The target is the DUF1801 domain-containing protein from Leeia, or possibly one domain of it.

Target sequence: MITPPSAAVLDWLARWPEPCATLLLQLRVQLLDAQPLQERLNLGWQGLAFHHATAGYVCGLFPQRDGAVHLLFEHGVELHDPQQRLLGDGKRCRHLRFETTDDVAGDELLGWLAEAVAIGQARKRR

Starting binder: SIATEFGVQRMRLILESHGLKDEPEFKDAYLAILNAYKAKGGKATDEENAQFLAQLAELEKRVLAEYARRQ

Structure prediction before any mutation:
Amino acid sequence: MITPPSAAVLDWLARWPEPCATLLLQLRVQLLDAQPLQERLNLGWQGLAFHHATAGYVCGLFPQRDGAVHLLFEHGVELHDPQQRLLGDGKRCRHLRFETTDDVAGDELLGWLAEAVAIGQARKRR
Amino acid sequence: SIATEFGVQRMRLILESHGLKDEPEFKDAYLAILNAYKAKGGKATDEENAQFLAQLAELEKRVLAEYARRQ
């Protein structure tokens, strides 16, 4: 069983629209179940950041006022994405937009997450 | 009040994240608070809002105690 979020995370989520708060908790469970991540609330970013012991900052969940949640990968441009399904036009980060948990196939999400961890680990070894 | 509205949403998230949202004891207690608040039609007094927040705080204690017991 995944440990419930801290009081600070719950207080923060209570200020967001119900659809994205619920969706964020569901995605949080998927991420924490898949990789050994430590969640850190970042009020400046208005997001829940996920760090890995040997990879550093890997990804974050960012609730949106329209009810969606963005999953941002810190080094998203390095992820294998031949069909260009990752969103964003920056030089480093890419994200996925979720309106439901089904917007990205679970295996595909877990594959990108594992790759993001590996990229972070490789960058820390440099 | 805005504080009570945040408190009600926070409690729903607590129940969901602790796996208790469908448990009758907790579901019924939550809905009793929510429905009593809704019955005020946005016109709850400061004293009534304080009472709702106190009820939410007590329900949270029960949730945390039950979650701890199941661990």

All structures and binding effects described here come from computational prediction, not laboratory testing.

The first step is R10I, in the binder's first helix, where R10 forms a salt bridge with target D11. On a quick pass, the prediction is that R10I badly hurts binding. The model cannot place the variant reliably on the target. Isoleucine is short, branched and uncharged, so the likely cost is the lost pairing with the aspartate. The starting binder remains the working design.

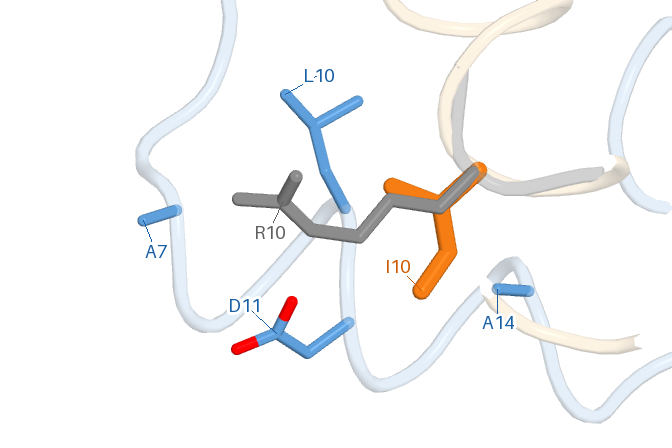
R10I overlaid on the earlier pose near target A7, L10, D11 and A14, with the old side chain gray, the new one orange and target residues blue. Only one of the repeated predictions is pictured each time, with dashes for its possible hydrogen bonds; only those that persist from model to model count as bonds in the text.

E16V changes a first-helix glutamate that only grazes target T22. Applied to this binder, it yields predicted binding about equal to the working design's. The valine brushes target L25 instead, and binder F6 picks up packing against target A14. Position 16 probably lies too near the rim for either side chain to matter much, and E16 stays.

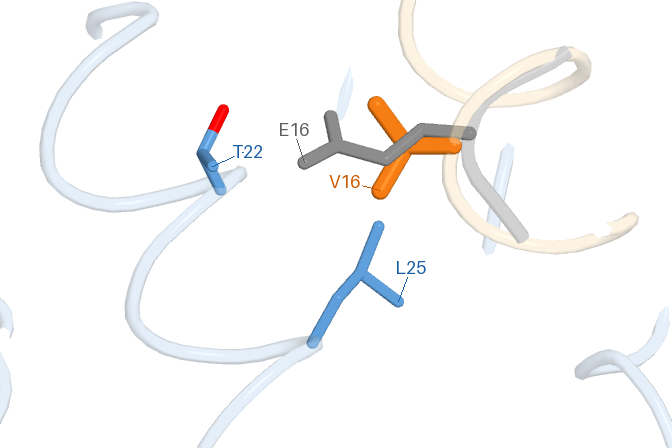
E16V beside target T22 and L25.

L13W replaces a leucine, also in the first helix, that rests against the target's L13, A21 and L25. One would expect this variant to bind far more weakly than the working design. No dependable bound structure emerges. Tryptophan is hydrophobic like the patch, but its double ring is probably too large for the space between the helices. The leucine is kept.

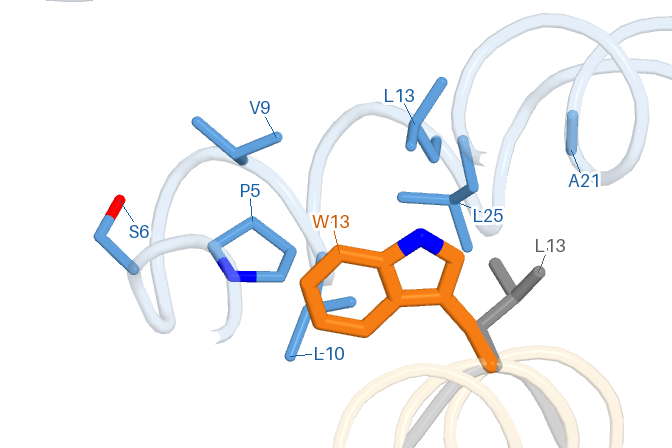
L13W overlaid on the earlier pose, with target residues including L10, L13, A21 and L25.

S17Q lies one helical turn further on, where the serine sits against target P5. Set against the working design, it is predicted to be much weaker. Its placement on the target is uncertain. A plausible reading is that the binder comes close to the target's N-terminal loop here, leaving room for serine but not for a long glutamine. S17 is retained.

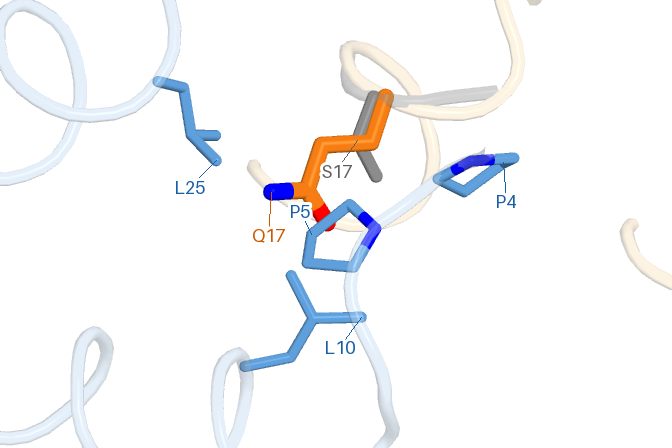
S17Q overlaid on the earlier pose near target P4, P5, L10 and L25.

L13E puts an acid in place of the binder leucine that meets target L13, A21 and L25. In the model, it seems to hurt binding severely. No convincing complex forms. Glutamate would have to shed water to sit among these nonpolar side chains, with no positive partner to compensate, so the replacement is dropped.

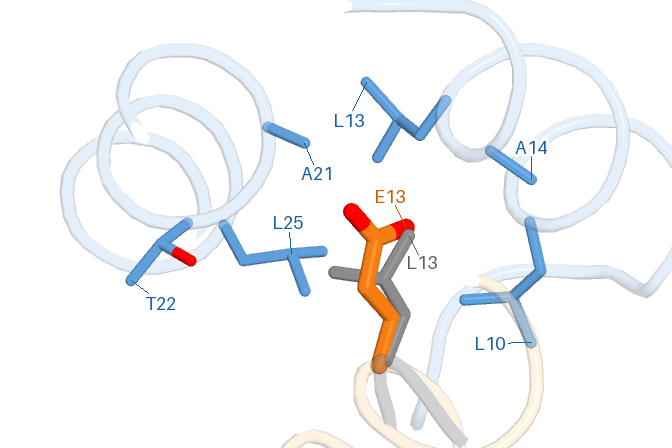
L13E overlaid on the earlier pose, with target residues including L13, A21, T22 and L25.

Y67R moves to the binder's third helix, where the tyrosine lies against target M1 and P4. The replacement yields a much looser binder in the prediction. The model does not settle on a binding arrangement. An aromatic ring offers a broad face to proline and methionine, which a flexible, charged arginine probably cannot reproduce. Y67 stays.

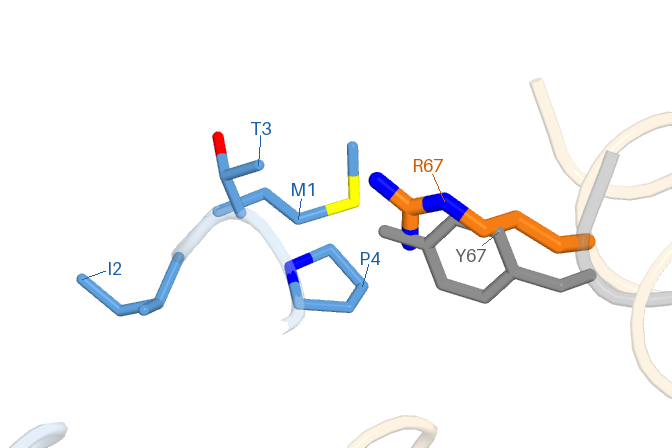
Y67R beside target M1, I2, T3 and P4.

F6H/Y37F combines two replacements. Binder F6, in the first helix, leans on target R15, while Y37, in the second, makes no lasting contact with the target. One would expect this variant to bind more tightly, and it becomes the working design. H6 keeps the R15 contact, packs against target A14 and hydrogen-bonds to the backbone of target D11, while F37 stays out of the interface. A ring with polar atoms may suit this partly polar site, but F37 could act through the binder's own fold, so neither replacement can take the credit alone.

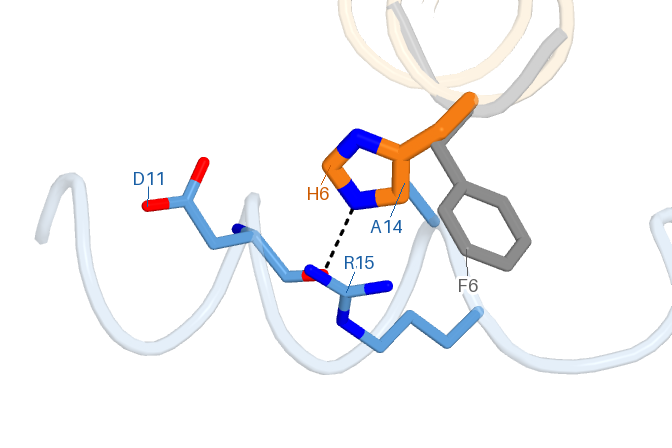
F6H, from the F6H/Y37F pair, beside target D11, A14 and R15.

Q9K alters a first-helix glutamine that hydrogen-bonds to the backbone of target A14 and W16 and packs against A14 and E18. Compared with the working design, it is computed to be roughly equivalent. The lysine only skims A14, so those hydrogen bonds appear dispensable. Attraction to the nearby acidic E18 might offset their loss, though no salt bridge shows up. Q9 remains.

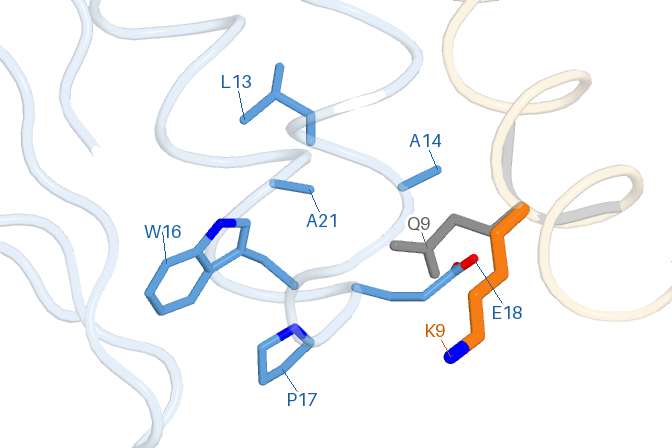
Q9K with target residues including A14, W16 and E18.

I14L changes a first-helix isoleucine that is only just within reach of target L10. By prediction, it seems to help binding, and it joins the working design. L14 now packs against L10, as does binder R10. Leucine branches further from the backbone and sits more comfortably in a helix, which probably lets it extend the hydrophobic contact without adding bulk.

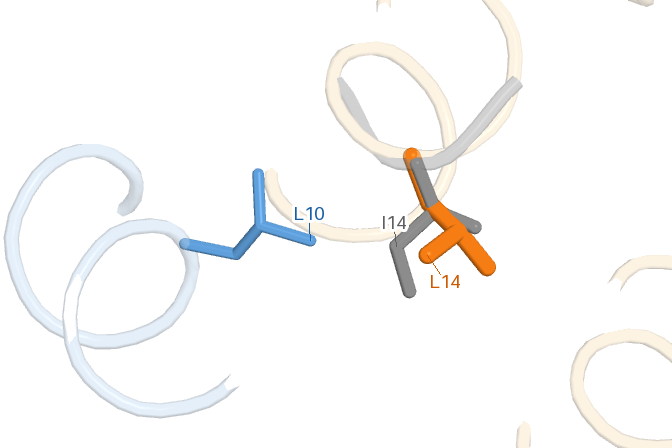
I14L beside target L10.

R10H replaces the binder arginine that now lies along target L10 and A14 as well as pairing with D11. It yields a far looser binder in the model. No trustworthy pose is found. Histidine is polar but shorter and mostly uncharged, so it likely supplies neither the reach nor the charge for D11. R10 is kept.

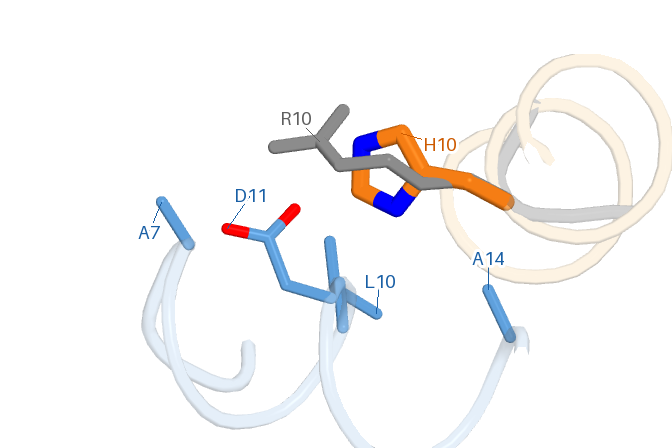
R10H overlaid on the earlier pose near target A7, L10, D11 and A14.

R10S/H18W changes that same arginine, with its contacts to target L10, D11 and A14, together with binder H18, which rests on target P4 from the end of the first helix. One would expect much weaker binding than the working design's. The variant has no well-defined position on the target. Losing the arginine could be enough, given the earlier steps at position 10, so the effect of tryptophan at 18 remains unknown. Neither is carried forward.

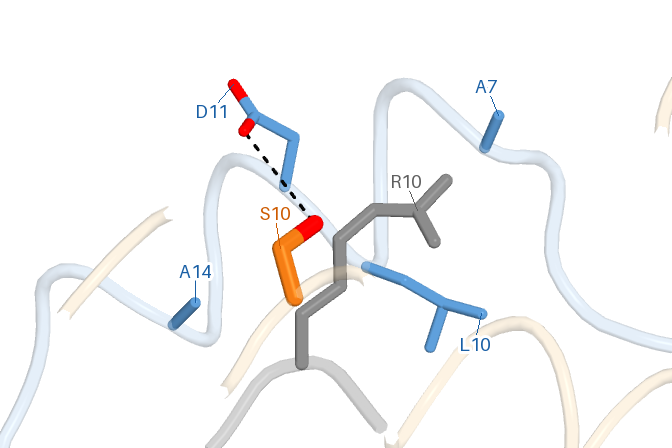
R10S, from the R10S/H18W pair, near target A7, L10, D11 and A14.

H6V/E23D involves binder H6, whose steady contact in the current model is target R15, and E23, a binder loop residue with no regular partner on the target. Against the working design, the pair is predicted to be about equivalent. V6 packs on target A14 and R15, and D23 stays clear. Unless the two effects cancel, position 6 needs neither a ring nor a hydrogen bond. The working design is unchanged.

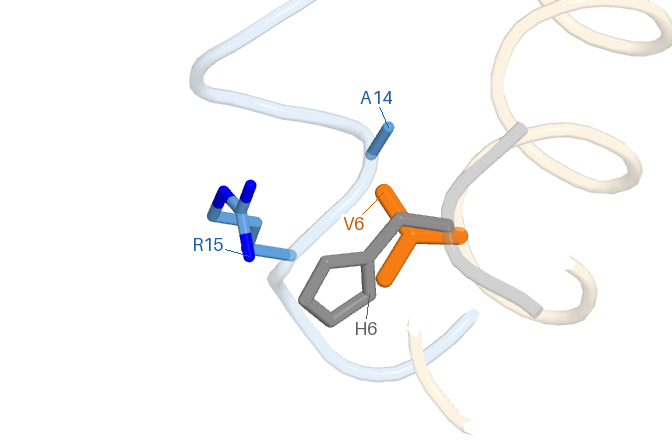
H6V, from the H6V/E23D pair, beside target A14 and R15.

Y67D swaps the third-helix tyrosine, now resting on target P4, for aspartate. The prediction suggests it hurts binding greatly. D67 holds no steady contact with the target. A short, charged side chain probably can neither reach nor cover the proline, and the tyrosine stays.

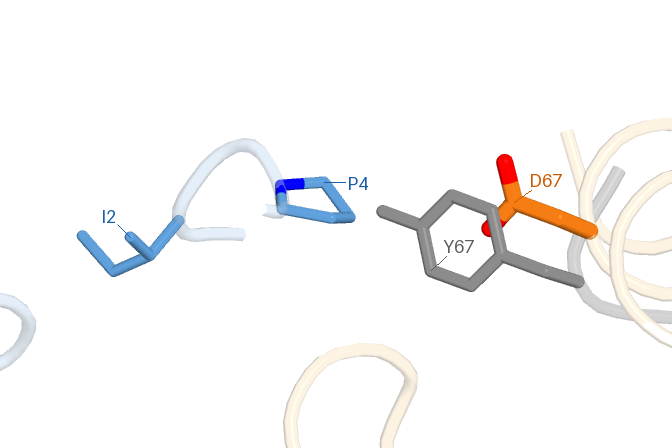
Y67D near target I2 and P4.

L13F places an aromatic ring where the binder leucine meets target L13, A21 and L25. Applied to this binder, it yields much looser predicted binding. F13 touches target A21, T22 and L25 but no longer target L13, and binder Q9 loses its packing on target A14. The ring seems to ride toward the edge of the patch and disturb a neighbor. As with tryptophan, hydrophobicity appears not to make up for a poor fit, and leucine is retained.

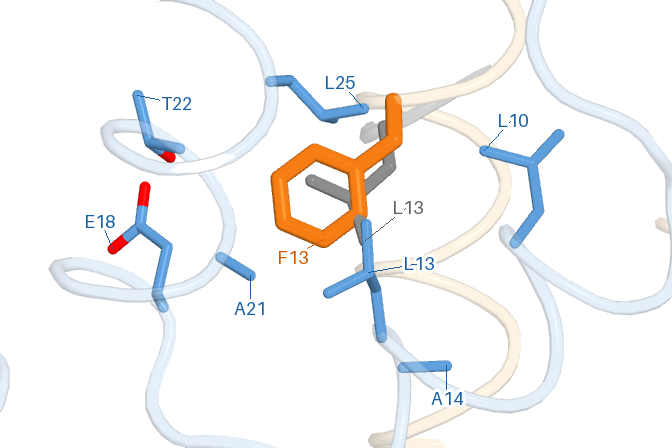
L13F with target residues including L13, A14, A21, T22 and L25.

A3E falls near the start of the binder's first helix, where the alanine has no persistent target contact. One would expect this variant to bind more tightly, and it becomes the working design. E3 makes no steady contact either, so the contacts do not explain the gain. Glutamate can stabilize the N-terminal turn of a helix, and long-range electrostatics might contribute, but both ideas are conjecture.

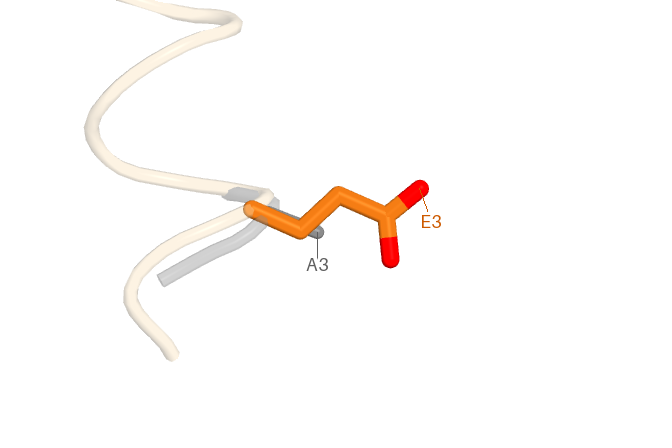
A3E, with no target residue close enough to be drawn.

R10P substitutes proline for the binder arginine that packs on target L10 and A14 and pairs with D11. Relative to the working design, it is modelled as far weaker. No reliable complex results. Like the other replacements here it removes the salt bridge, and proline probably also distorts the helix that carries most of the interface. It is discarded.

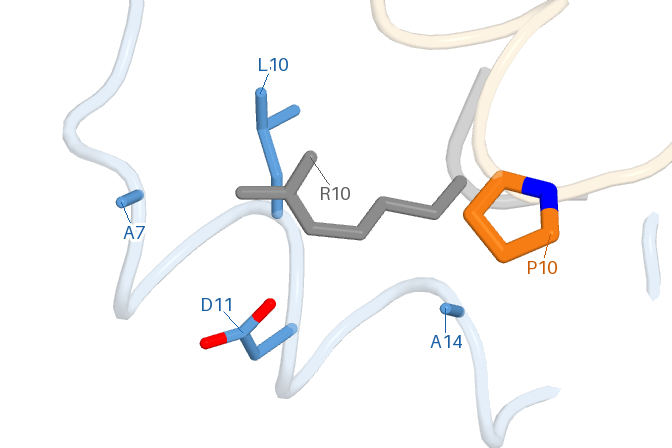
R10P overlaid on the earlier pose near target A7, L10, D11 and A14.

Q71N shortens the binder's C-terminal residue, which has no settled contact with the target. In the prediction, it seems binding-neutral. N71 merely grazes target M1, and a glancing touch between two chain ends is unlikely to add much. Q71 stays.

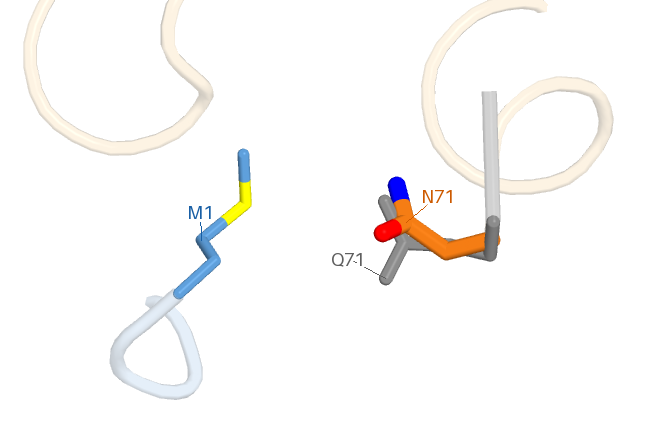
Q71N beside target M1.

Q9R replaces the binder glutamine that packs on target A14 and hydrogen-bonds to the backbone of A14 and W16. It yields a looser binder by prediction and is not adopted. R9 keeps those hydrogen bonds and packs on target E18 instead of A14. Binder H6 also gains packing and a backbone hydrogen bond at target D11, and binder L13 reaches target A14. The contacts do not account for the decline, and positive charge alone is an unlikely cause, since lysine is tolerated.

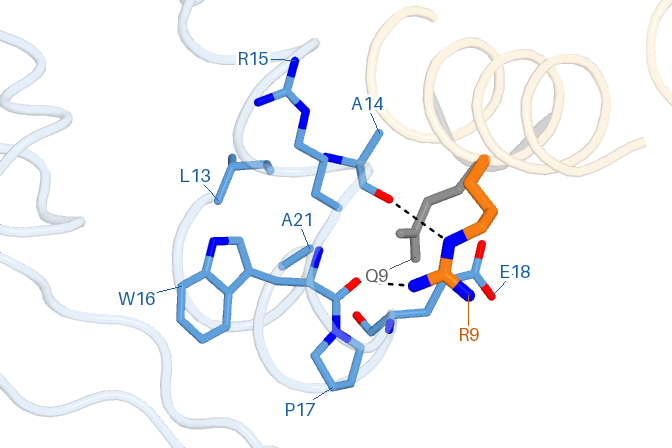
Q9R with target residues including A14, R15, W16 and E18.

Y67I exchanges the binder tyrosine lying on target P4 for a branched aliphatic residue. One would expect it to bind far more weakly than the working design. I67 keeps no stable contact with the target. Together with the arginine and aspartate variants, this suggests that the site needs the reach and flat face of the ring, beyond simple hydrophobicity. Y67 is kept.

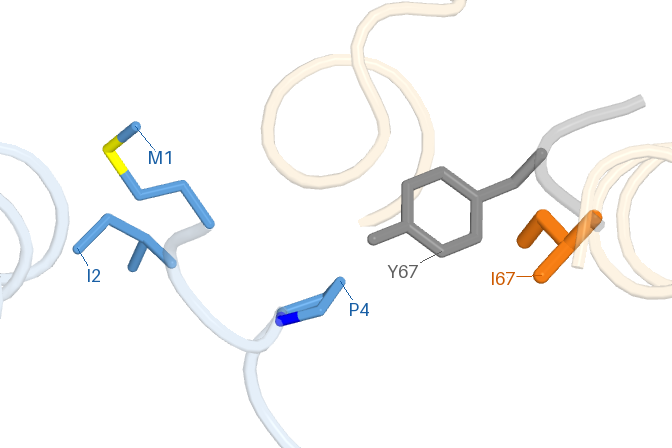
Y67I near target M1, I2 and P4.

The best design overall carries A3E/F6H/I14L/Y37F. It is predicted to bind far better than the starting binder, and its interface is modelled with confidence.

Final binder: SIETEHGVQRMRLLLESHGLKDEPEFKDAYLAILNAFKAKGGKATDEENAQFLAQLAELEKRVLAEYARRQ

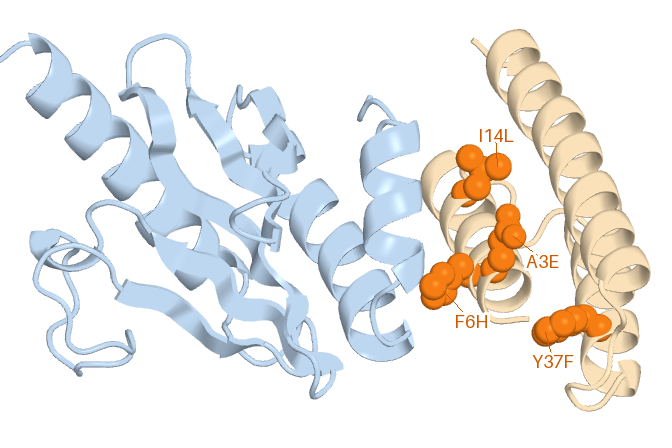
The whole final complex, with the target pale blue, the binder pale orange and side chains that differ from the start as orange spheres.

The predictions favor a binder that lays its first helix across the target's N-terminal helices and meets the preceding loop with both that helix and its third. At binder position 13 they favor leucine, fitted to target L13, A21 and L25, with a second leucine at 14 against target L10. Position 10 calls for arginine, which packs along target L10 and A14 and pairs with D11. At the loop, they favor a small serine at 17 against target P5 and tyrosine at 67 against P4. Binder R12, which pairs with target E18 and hydrogen-bonds to T22, and H18, also on P4, belong to the interface too, though neither is tested alone.

There is more predicted latitude at binder positions 6 (histidine or valine), 9 (glutamine or lysine), 16 and 71. Glutamate at 3 is favored without a direct contact, and phenylalanine at 37 is supported only in company with H6. The predictions argue against giving up the arginine at 10, putting an aromatic or acidic residue at 13, lengthening 17 to glutamine, placing arginine at 9, or trading the ring at 67 for a charged or branched side chain.